A proline sits in a short loop at one edge of this binding site, its ring offering a small, rigid, nonpolar surface. It belongs to a CENP-V/GFA domain-containing protein, our target, and the binder is a nanobody of 122 residues. Every structure here, and every gain, loss or tie in binding, is a computed estimate rather than a measurement.

Target sequence: MATAHYHGSCQCGSVSFEVDADLDHTVICNCSRCKRLGSTLAFAPREKFTLLSGEDKLSEYLFNKHKIHHFFCSTCGIESFAYADGPDGTPMVAVNANCLDGVDPRALKSQAFDGAAA

Starting nanobody: QVQLVESGGGSVQAGGSLRLSCAASGSISSFYLIGWYRQAPGKQRELVAAILFGILKFYADFVKGRFTISRDNAKNTVYLQMNSLKPEDTAVYYCKAIRILDTGGDDEETYWGQGTQVTVSS

Residues are numbered sequentially along each chain, not by an antibody scheme. The nanobody's CDR2 loop spans that proline, Pro87, and a hydrophobic patch formed by the target's Val27, Phe43 and Phe113. CDR3 reaches the target's Ser32, Asn64 and C-terminal tail, while CDR1 lies alongside.

Every change is in the nanobody, and the residues it touches are the target's. Each mutant is built from and compared with the current lead, initially the starting design.

## Positions 58, 100 and 102

Phe58 rests on the target's Pro87 and Met92, Ile100 grazes its tail, and Asp102 hydrogen-bonds to its Ser32. How does binding shift with Phe58 to Val, Ile100 to Asp and Asp102 to Asn?

It is predicted to shift downward. The mutant has no reliable pose, so lost nonpolar surface and rearranged charge are only suspects.

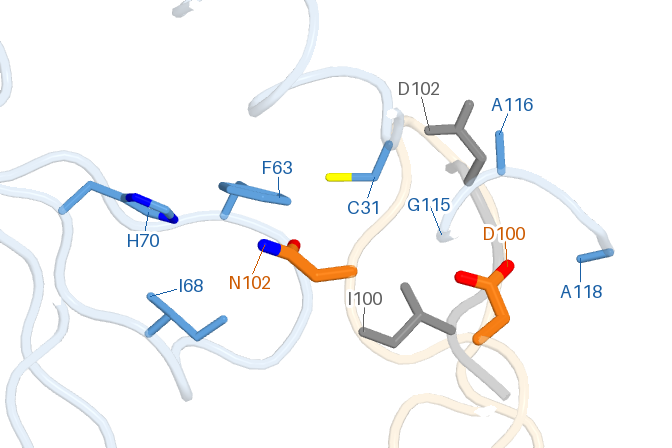
Asp102 to Asn and Ile100 to Asp, laid onto the earlier pose near the target's Cys31, Phe63 and Ala118, with old side chains gray, new ones orange and target residues blue. In every panel, a dashed line is a polar contact in that particular model; a bond that most other predictions lack is treated as absent in the text.

## Positions 31, 52 and 104

Leu52 lies against the target's Pro87, while Phe31 and Gly104 brush Phe113 and Phe63 respectively. Do Phe31 to Leu, Leu52 to Asn and Gly104 to Gln affect binding?

They seem to: predicted binding weakens. Leu31 still skims Phe113, Gln104 finds no lasting partner, and Asn52 hardly reaches Pro87, though the binder's Leu33 now leans on it. Asparagine may give up leucine's packing for nothing in return.

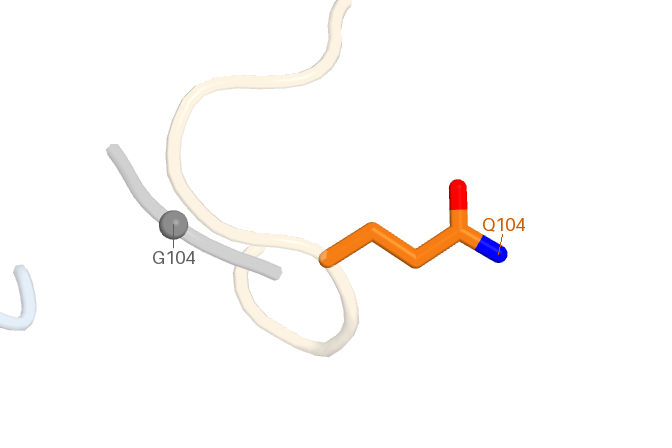
Gly104 to Gln, with the old binder laid onto the new pose and no target residue close enough to draw.

## Position 53

Phe53 sits on the target's Val27, Phe43 and Phe113. What's the verdict on Phe53 to Gly?

Unfavourable, with weaker predicted binding. Gly53 only grazes Val27 and Phe113, and the pose moves, with the binder's Leu33 and Ala50 replacing Leu52 on Pro87. The hydrophobic patch probably needs a side chain to cover it.

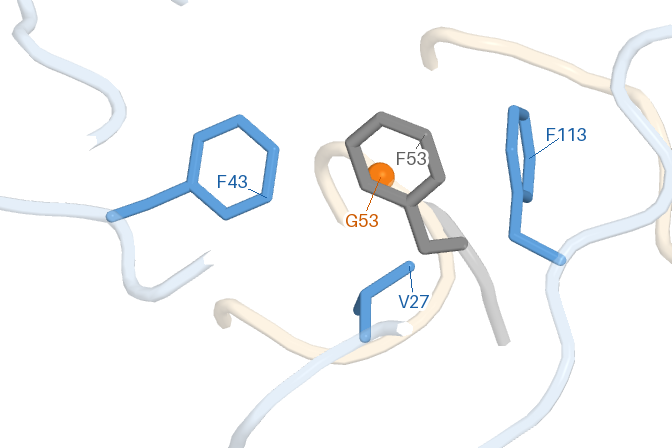
Phe53 to Gly beside the target's Val27, Phe43 and Phe113.

## Positions 29, 31 and 56

Ser29 and Phe31 skim the target's Phe113, and Leu56 presses on its Phe43. Could Ser29 to Gly, Phe31 to Gln and Leu56 to Ser cost the binder some grip?

Yes, the modelled grip loosens greatly, and no dependable pose emerges. Putting polar side chains in place of hydrophobic ones beside aromatic rings is a plausible cause.

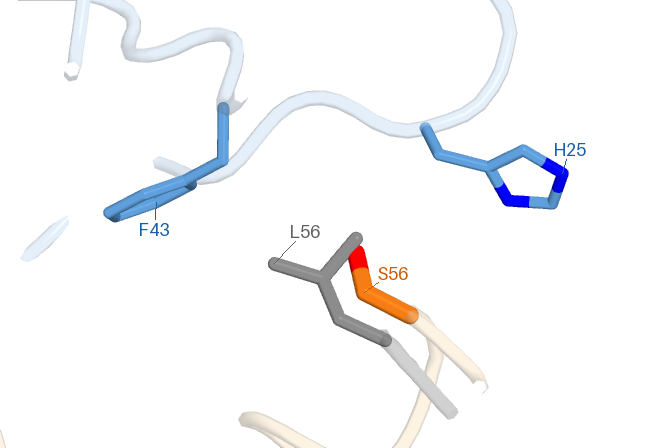
Leu56 to Ser near the target's His25 and Phe43.

## Positions 53, 99 and 102

Phe53 covers the hydrophobic patch, Arg99 rests on the target's Ala118, and Asp102 bonds to its Ser32. How do Phe53 to Leu, Arg99 to Gly and Asp102 to Gly affect the favourability of binding?

The computed favourability goes down. Leu53 keeps Phe43 and Phe113 but loses Val27, and the glycines give up Ala118 and the Ser32 hydrogen bonds. Any of these losses could contribute.

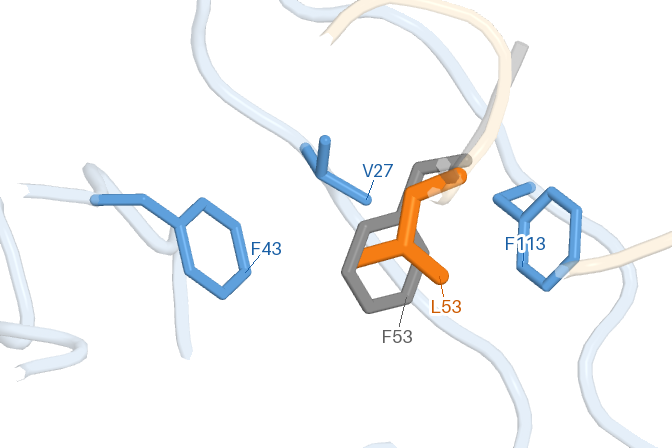
Phe53 to Leu against the target's Val27, Phe43 and Phe113.

## Positions 53, 103 and 107

Phe53 occupies the patch, Thr103 brushes the target's Asn64, and Asp107 brushes Asn64 and Lys65. Is a mutant with Phe53 to Ile, Thr103 to Ser and Asp107 to Gly better, worse or tied?

Roughly tied, by prediction, so the lead stays. Ile53 holds Phe43 and Phe113, Ser103 has no steady partner, and Gly107 remains peripheral. Position 53 apparently needs no aromatic ring.

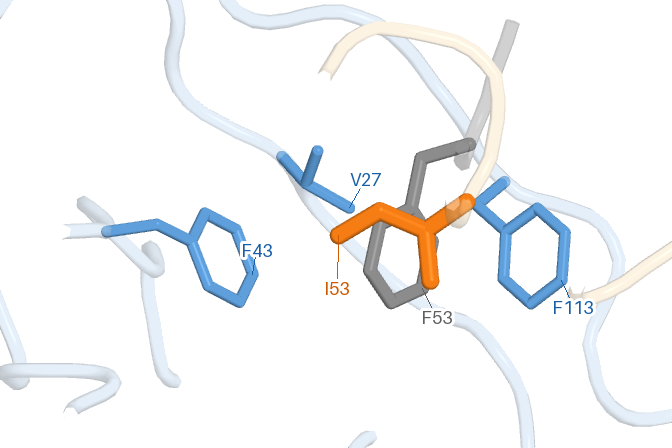
Phe53 to Ile with the target's Val27, Phe43 and Phe113.

## Positions 52, 55 and 104

Leu52 meets the target's Pro87, Ile55 lies across His25, Thr26, Val27 and Gln111, and Gly104 grazes Phe63. Which way does binding move with Leu52 to Lys, Ile55 to Val and Gly104 to Ser?

Sharply downward in the prediction, with no trustworthy pose. Lysine may sit poorly beside the proline, or valine may cover too little, but the effects cannot be separated.

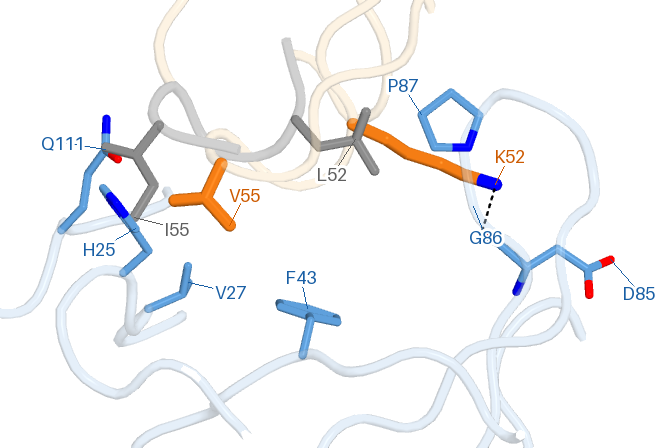
Ile55 to Val and Leu52 to Lys near the target's His25, Val27, Pro87 and Gln111.

## Positions 29, 33 and 102

Ser29 and Leu33 lightly touch the target's Phe113 and Pro87 respectively, and Asp102 bonds to its Ser32. Do Ser29 to Gly, Leu33 to Ile and Asp102 to Phe make a difference?

They appear to: modelled binding weakens. Ile33 settles on Pro87 as the binder's Leu52 leaves it, and Phe102 lies against the target's Cys31, Phe63 and Gly115. That packing may not repay the lost hydrogen bonds.

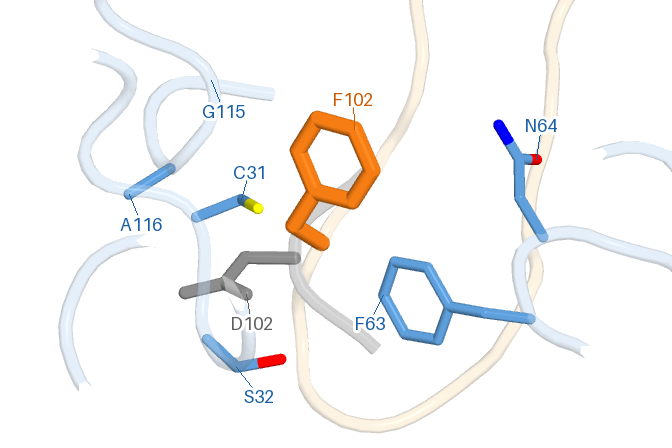
Asp102 to Phe among the target's Cys31, Ser32, Phe63 and Gly115.

## Positions 58, 99 and 101

Phe58 covers the target's Pro87 and Met92, Arg99 rests on Ala118, and Leu101 just reaches it. What's the verdict on Phe58 to Met, Arg99 to Ser and Leu101 to Asp?

Unfavourable: predicted binding is weaker and the pose uncertain. Aromatic rings stack well on proline, so losing Phe58 could matter, though it is never changed alone.

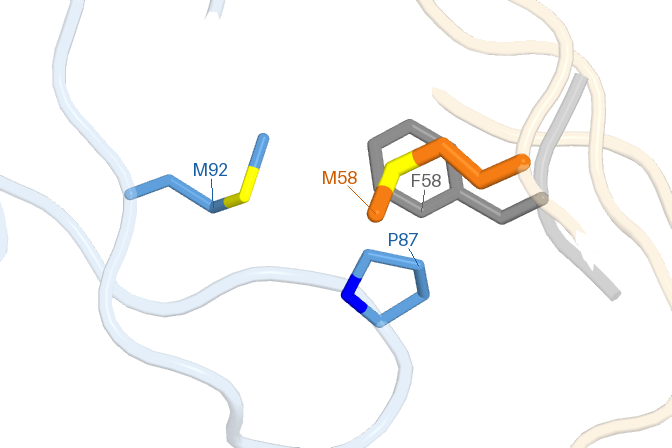
Phe58 to Met beside the target's Pro87 and Met92.

## Positions 53, 100 and 105

Phe53 sits on the patch, Ile100 skims the target's Gly115 and Ala118, and Gly105 skims Phe63 and Ile68. Could Phe53 to Ile, Ile100 to Leu and Gly105 to Asp loosen the grip?

No, the predicted grip tightens, and this mutant becomes the current lead. Ile53 contacts Val27, Phe43 and Phe113, Leu100 leans on Asn64, and Asp105 hydrogen-bonds to His66. Since Ile53 appeared in a tie earlier, the CDR3 changes may supply the gain.

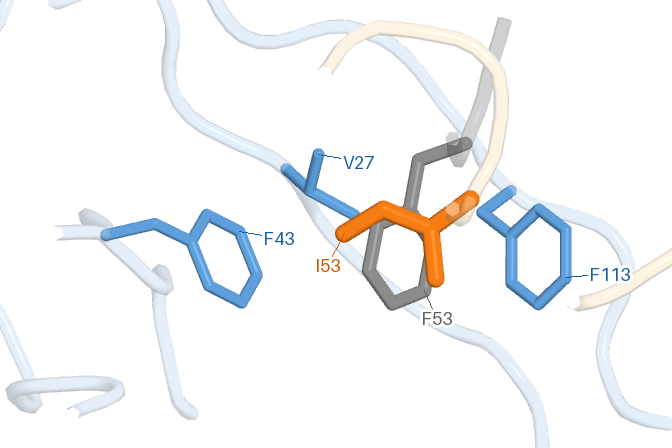
Phe53 to Ile facing the target's Val27, Phe43 and Phe113.

## Position 103

In the new lead, Thr103 only brushes the target's Phe63. How does Thr103 to Asn affect the favourability of binding?

It is essentially unaffected in the model, and the change is not kept. Asn103 has no steady partner, although the binder's Asp106 gains a hydrogen bond to the Lys65 backbone. This side chain seems to contribute little.

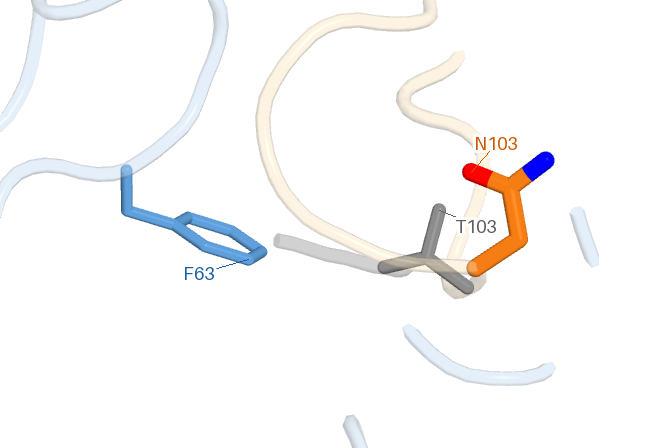
Thr103 to Asn near the target's Phe63.

## Position 56

Leu56 rests on the target's Phe43. Is Leu56 to Trp better, worse or a tie?

Worse, by prediction. Trp56 still meets Phe43, but the binder's Leu52 comes off Pro87. The bulky ring may nudge CDR2 out of place.

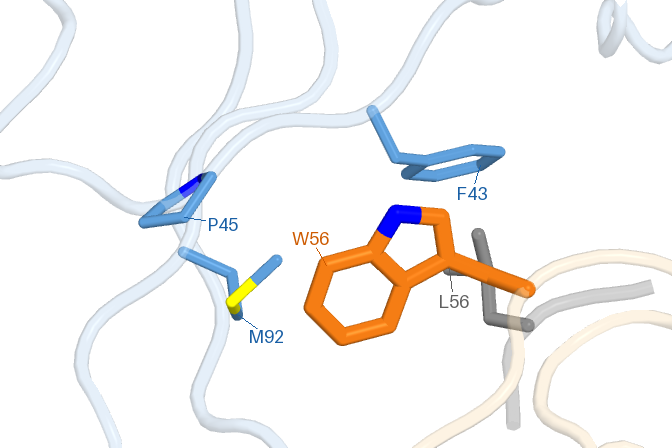
Leu56 to Trp beside the target's Phe43, Pro45 and Met92.

## Positions 52, 53 and 102

Leu52 touches the target's Pro87, Ile53 covers the patch, and Asp102 bonds to Ser32 while nestling against Cys31 and Ala116. How does binding shift with Leu52 to Pro, Ile53 to Tyr and Asp102 to Leu?

It is predicted to fall steeply, leaving no credible pose. Proline could distort CDR2, tyrosine brings a hydroxyl to a nonpolar surface, and leucine's side chain cannot hydrogen-bond.

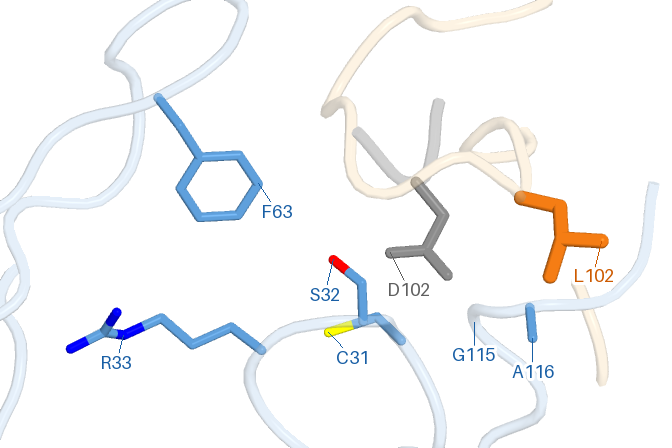
Asp102 to Leu near the target's Cys31, Ser32, Phe63 and Ala116.

## Positions 29, 104 and 106

Ser29 grazes the target's Phe113 and Asp114, Gly104 shares a backbone hydrogen bond with Asn64, and Asp106 brushes Asn64 and Lys65. Do Ser29 to Val, Gly104 to Pro and Asp106 to Gly affect binding?

They seem to: predicted binding improves, and all three enter the current lead. Val29 bonds backbone to backbone with Asp114, Pro104 with Asn64 and Lys65, and Gly106 with Lys65. Pro104 also nestles against Tyr61 and Phe63. A rigid proline near a flexible glycine may shape CDR3 to fit this loop, though no change is isolated.

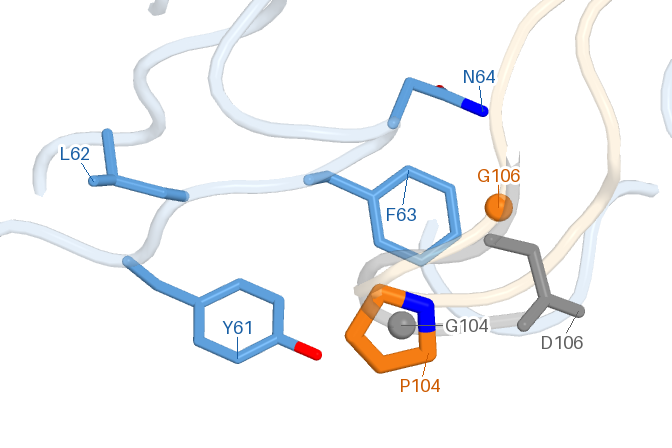
Gly104 to Pro and Asp106 to Gly along the target's Tyr61, Leu62, Phe63 and Asn64.

## Positions 31, 32 and 104

Phe31 and Tyr32 skim the target's Phe113, with Tyr32 also near Ala84 and Asp85. Pro104 holds the stretch from Tyr61 to Lys65. What's the verdict on Phe31 to Ile, Tyr32 to Trp and Pro104 to Met?

Very unfavourable, with much weaker predicted binding. Trp32 presses on Phe113, while Met104 moves to the target's Cys29 and Phe113. The backbone bonds from positions 104 and 29 vanish, suggesting that both loops are displaced.

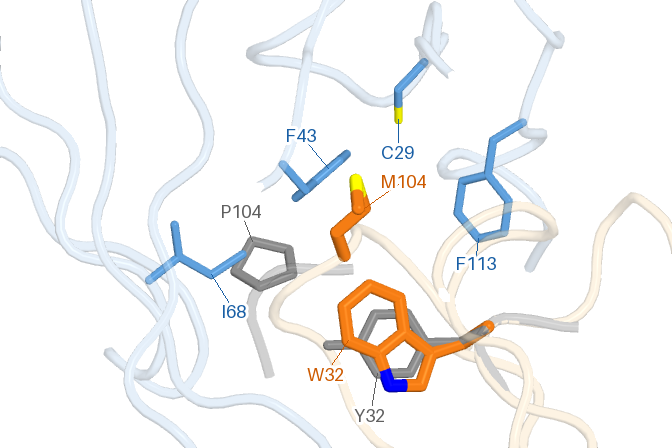
Pro104 to Met and Tyr32 to Trp, with the old binder laid onto the new pose, near the target's Cys29, Phe43, Ile68 and Phe113.

## Position 52

Leu52 lies against the target's Pro87. Could Leu52 to Gln cost some grip?

No, the modelled grip tightens, and Gln52 joins the current lead. It hydrogen-bonds to the backbone of the target's Asp85. Glutamine probably has reach that asparagine lacks, and the binder's Leu33, Leu47 and Phe58 still cover the proline.

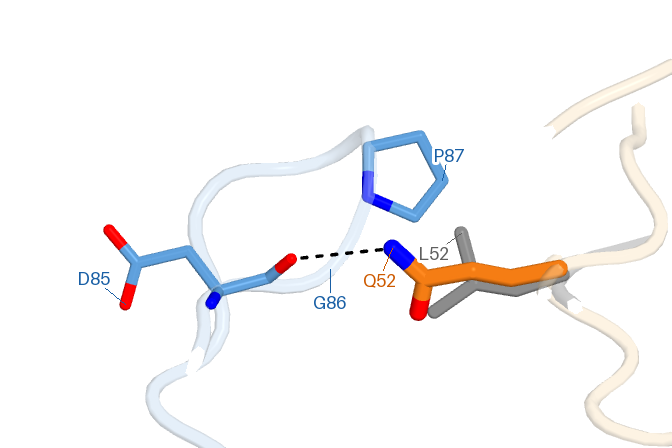
Leu52 to Gln beside the target's Asp85, Gly86 and Pro87.

## Positions 29, 32 and 55

Val29 bonds to the backbone of the target's Asp114, Tyr32 grazes Ala84, Asp85 and Phe113, and Ile55 spans His25 through Val27, Phe43 and Gln111. How does the favourability of binding respond to Val29 to Pro, Tyr32 to Asn and Ile55 to Leu?

The computed favourability drops sharply. Asn32 meets Phe113, but Leu55 keeps only His25 and Gln111, and the bonds to Asp114 and Asp85 disappear. Proline's lack of a backbone NH and leucine's different branching may both contribute.

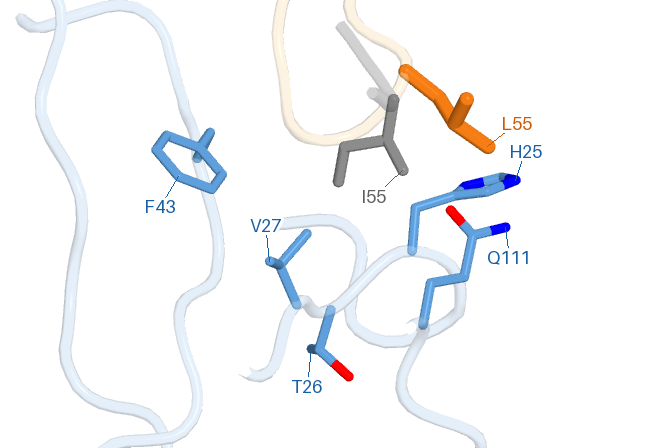
Ile55 to Leu among the target's His25, Thr26, Val27, Phe43 and Gln111.

## Position 52 again

Gln52 hydrogen-bonds to the backbone of the target's Asp85. Is Gln52 to Ser better, worse or a tie?

Far worse, by prediction, with no reliable pose. Serine is probably too short either to bond like glutamine or to pack like leucine.

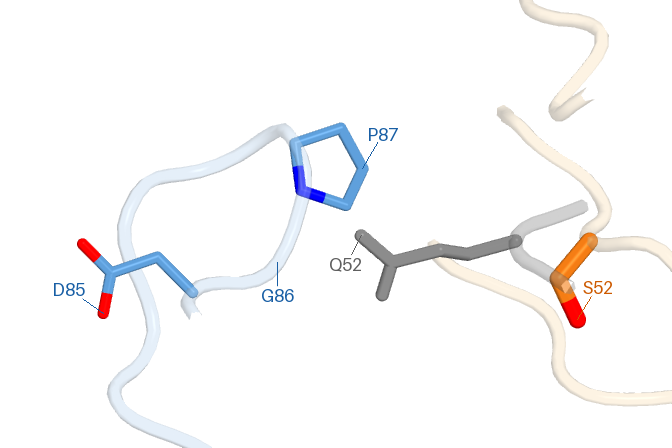
Gln52 to Ser, laid onto the earlier pose, near the target's Asp85, Gly86 and Pro87.

## Position 33

Leu33 rests on the target's Pro87. How does binding shift, if at all, with Leu33 to Phe?

It shifts downward in the model. Phe33 still meets Pro87, and the binder's Gln52 moves closer to it, but Leu47 loses Pro87, Phe58 loses Gly86 and Pro104 loses Tyr61. The larger ring may crowd its neighbours.

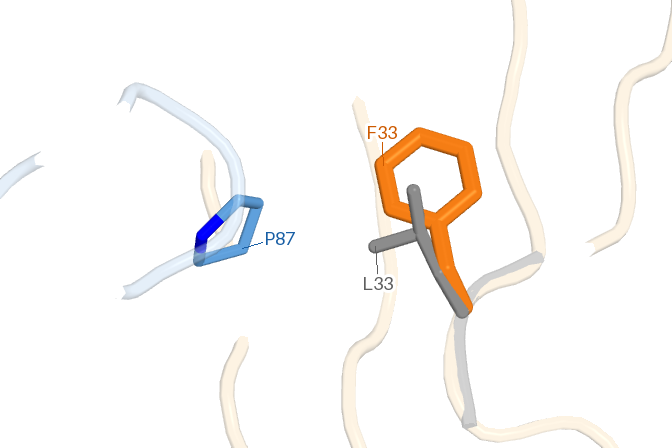
Leu33 to Phe against the target's Pro87.

## What this target wants

The best design carries Ser29 to Val, Leu52 to Gln, Phe53 to Ile, Ile100 to Leu, Gly104 to Pro, Gly105 to Asp and Asp106 to Gly. It is predicted to bind far better than the start, with a confidently modelled interface.

Final nanobody: QVQLVESGGGSVQAGGSLRLSCAASGSIVSFYLIGWYRQAPGKQRELVAAIQIGILKFYADFVKGRFTISRDNAKNTVYLQMNSLKPEDTAVYYCKAIRLLDTPDGDEETYWGQGTQVTVSS

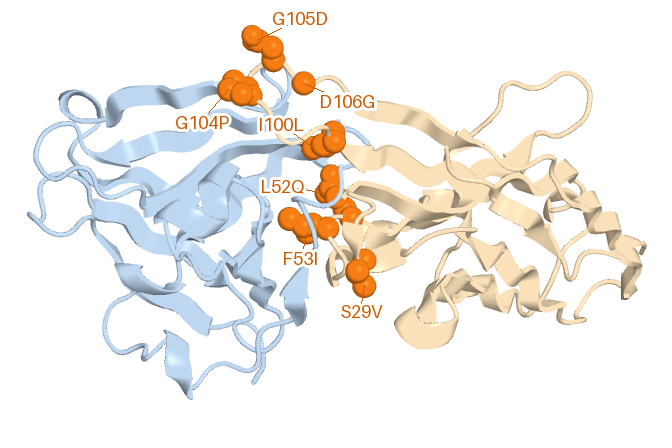
The whole final complex, target pale blue and binder pale orange, with side chains that differ from the start as orange spheres.

The predictions favor medium-sized hydrophobic side chains over the target's Val27, Phe43 and Phe113 patch, supplied by the binder's Ile53, Ile55 and Leu56. Around the target's Pro87, they favor a nonpolar collar of Leu33, Leu47 and Phe58, with Gln52 long enough to reach the Asp85 backbone.

In CDR3, they favor Asp102 bonded to the target's Ser32, and Pro104 and Gly106 pairing with the backbone at Asn64 and Lys65. The binder's Leu100 rests on Asn64, and its Asp107 forms salt bridges with Lys65 and Lys67. In CDR1, Val29 adds a backbone bond to the target's Asp114. These preferences are less certain, since none is tested alone.

The clearest things to avoid, by prediction, are glycine at binder position 53, serine at 52, and extra bulk in the form of tryptophan at 56 or phenylalanine at 33.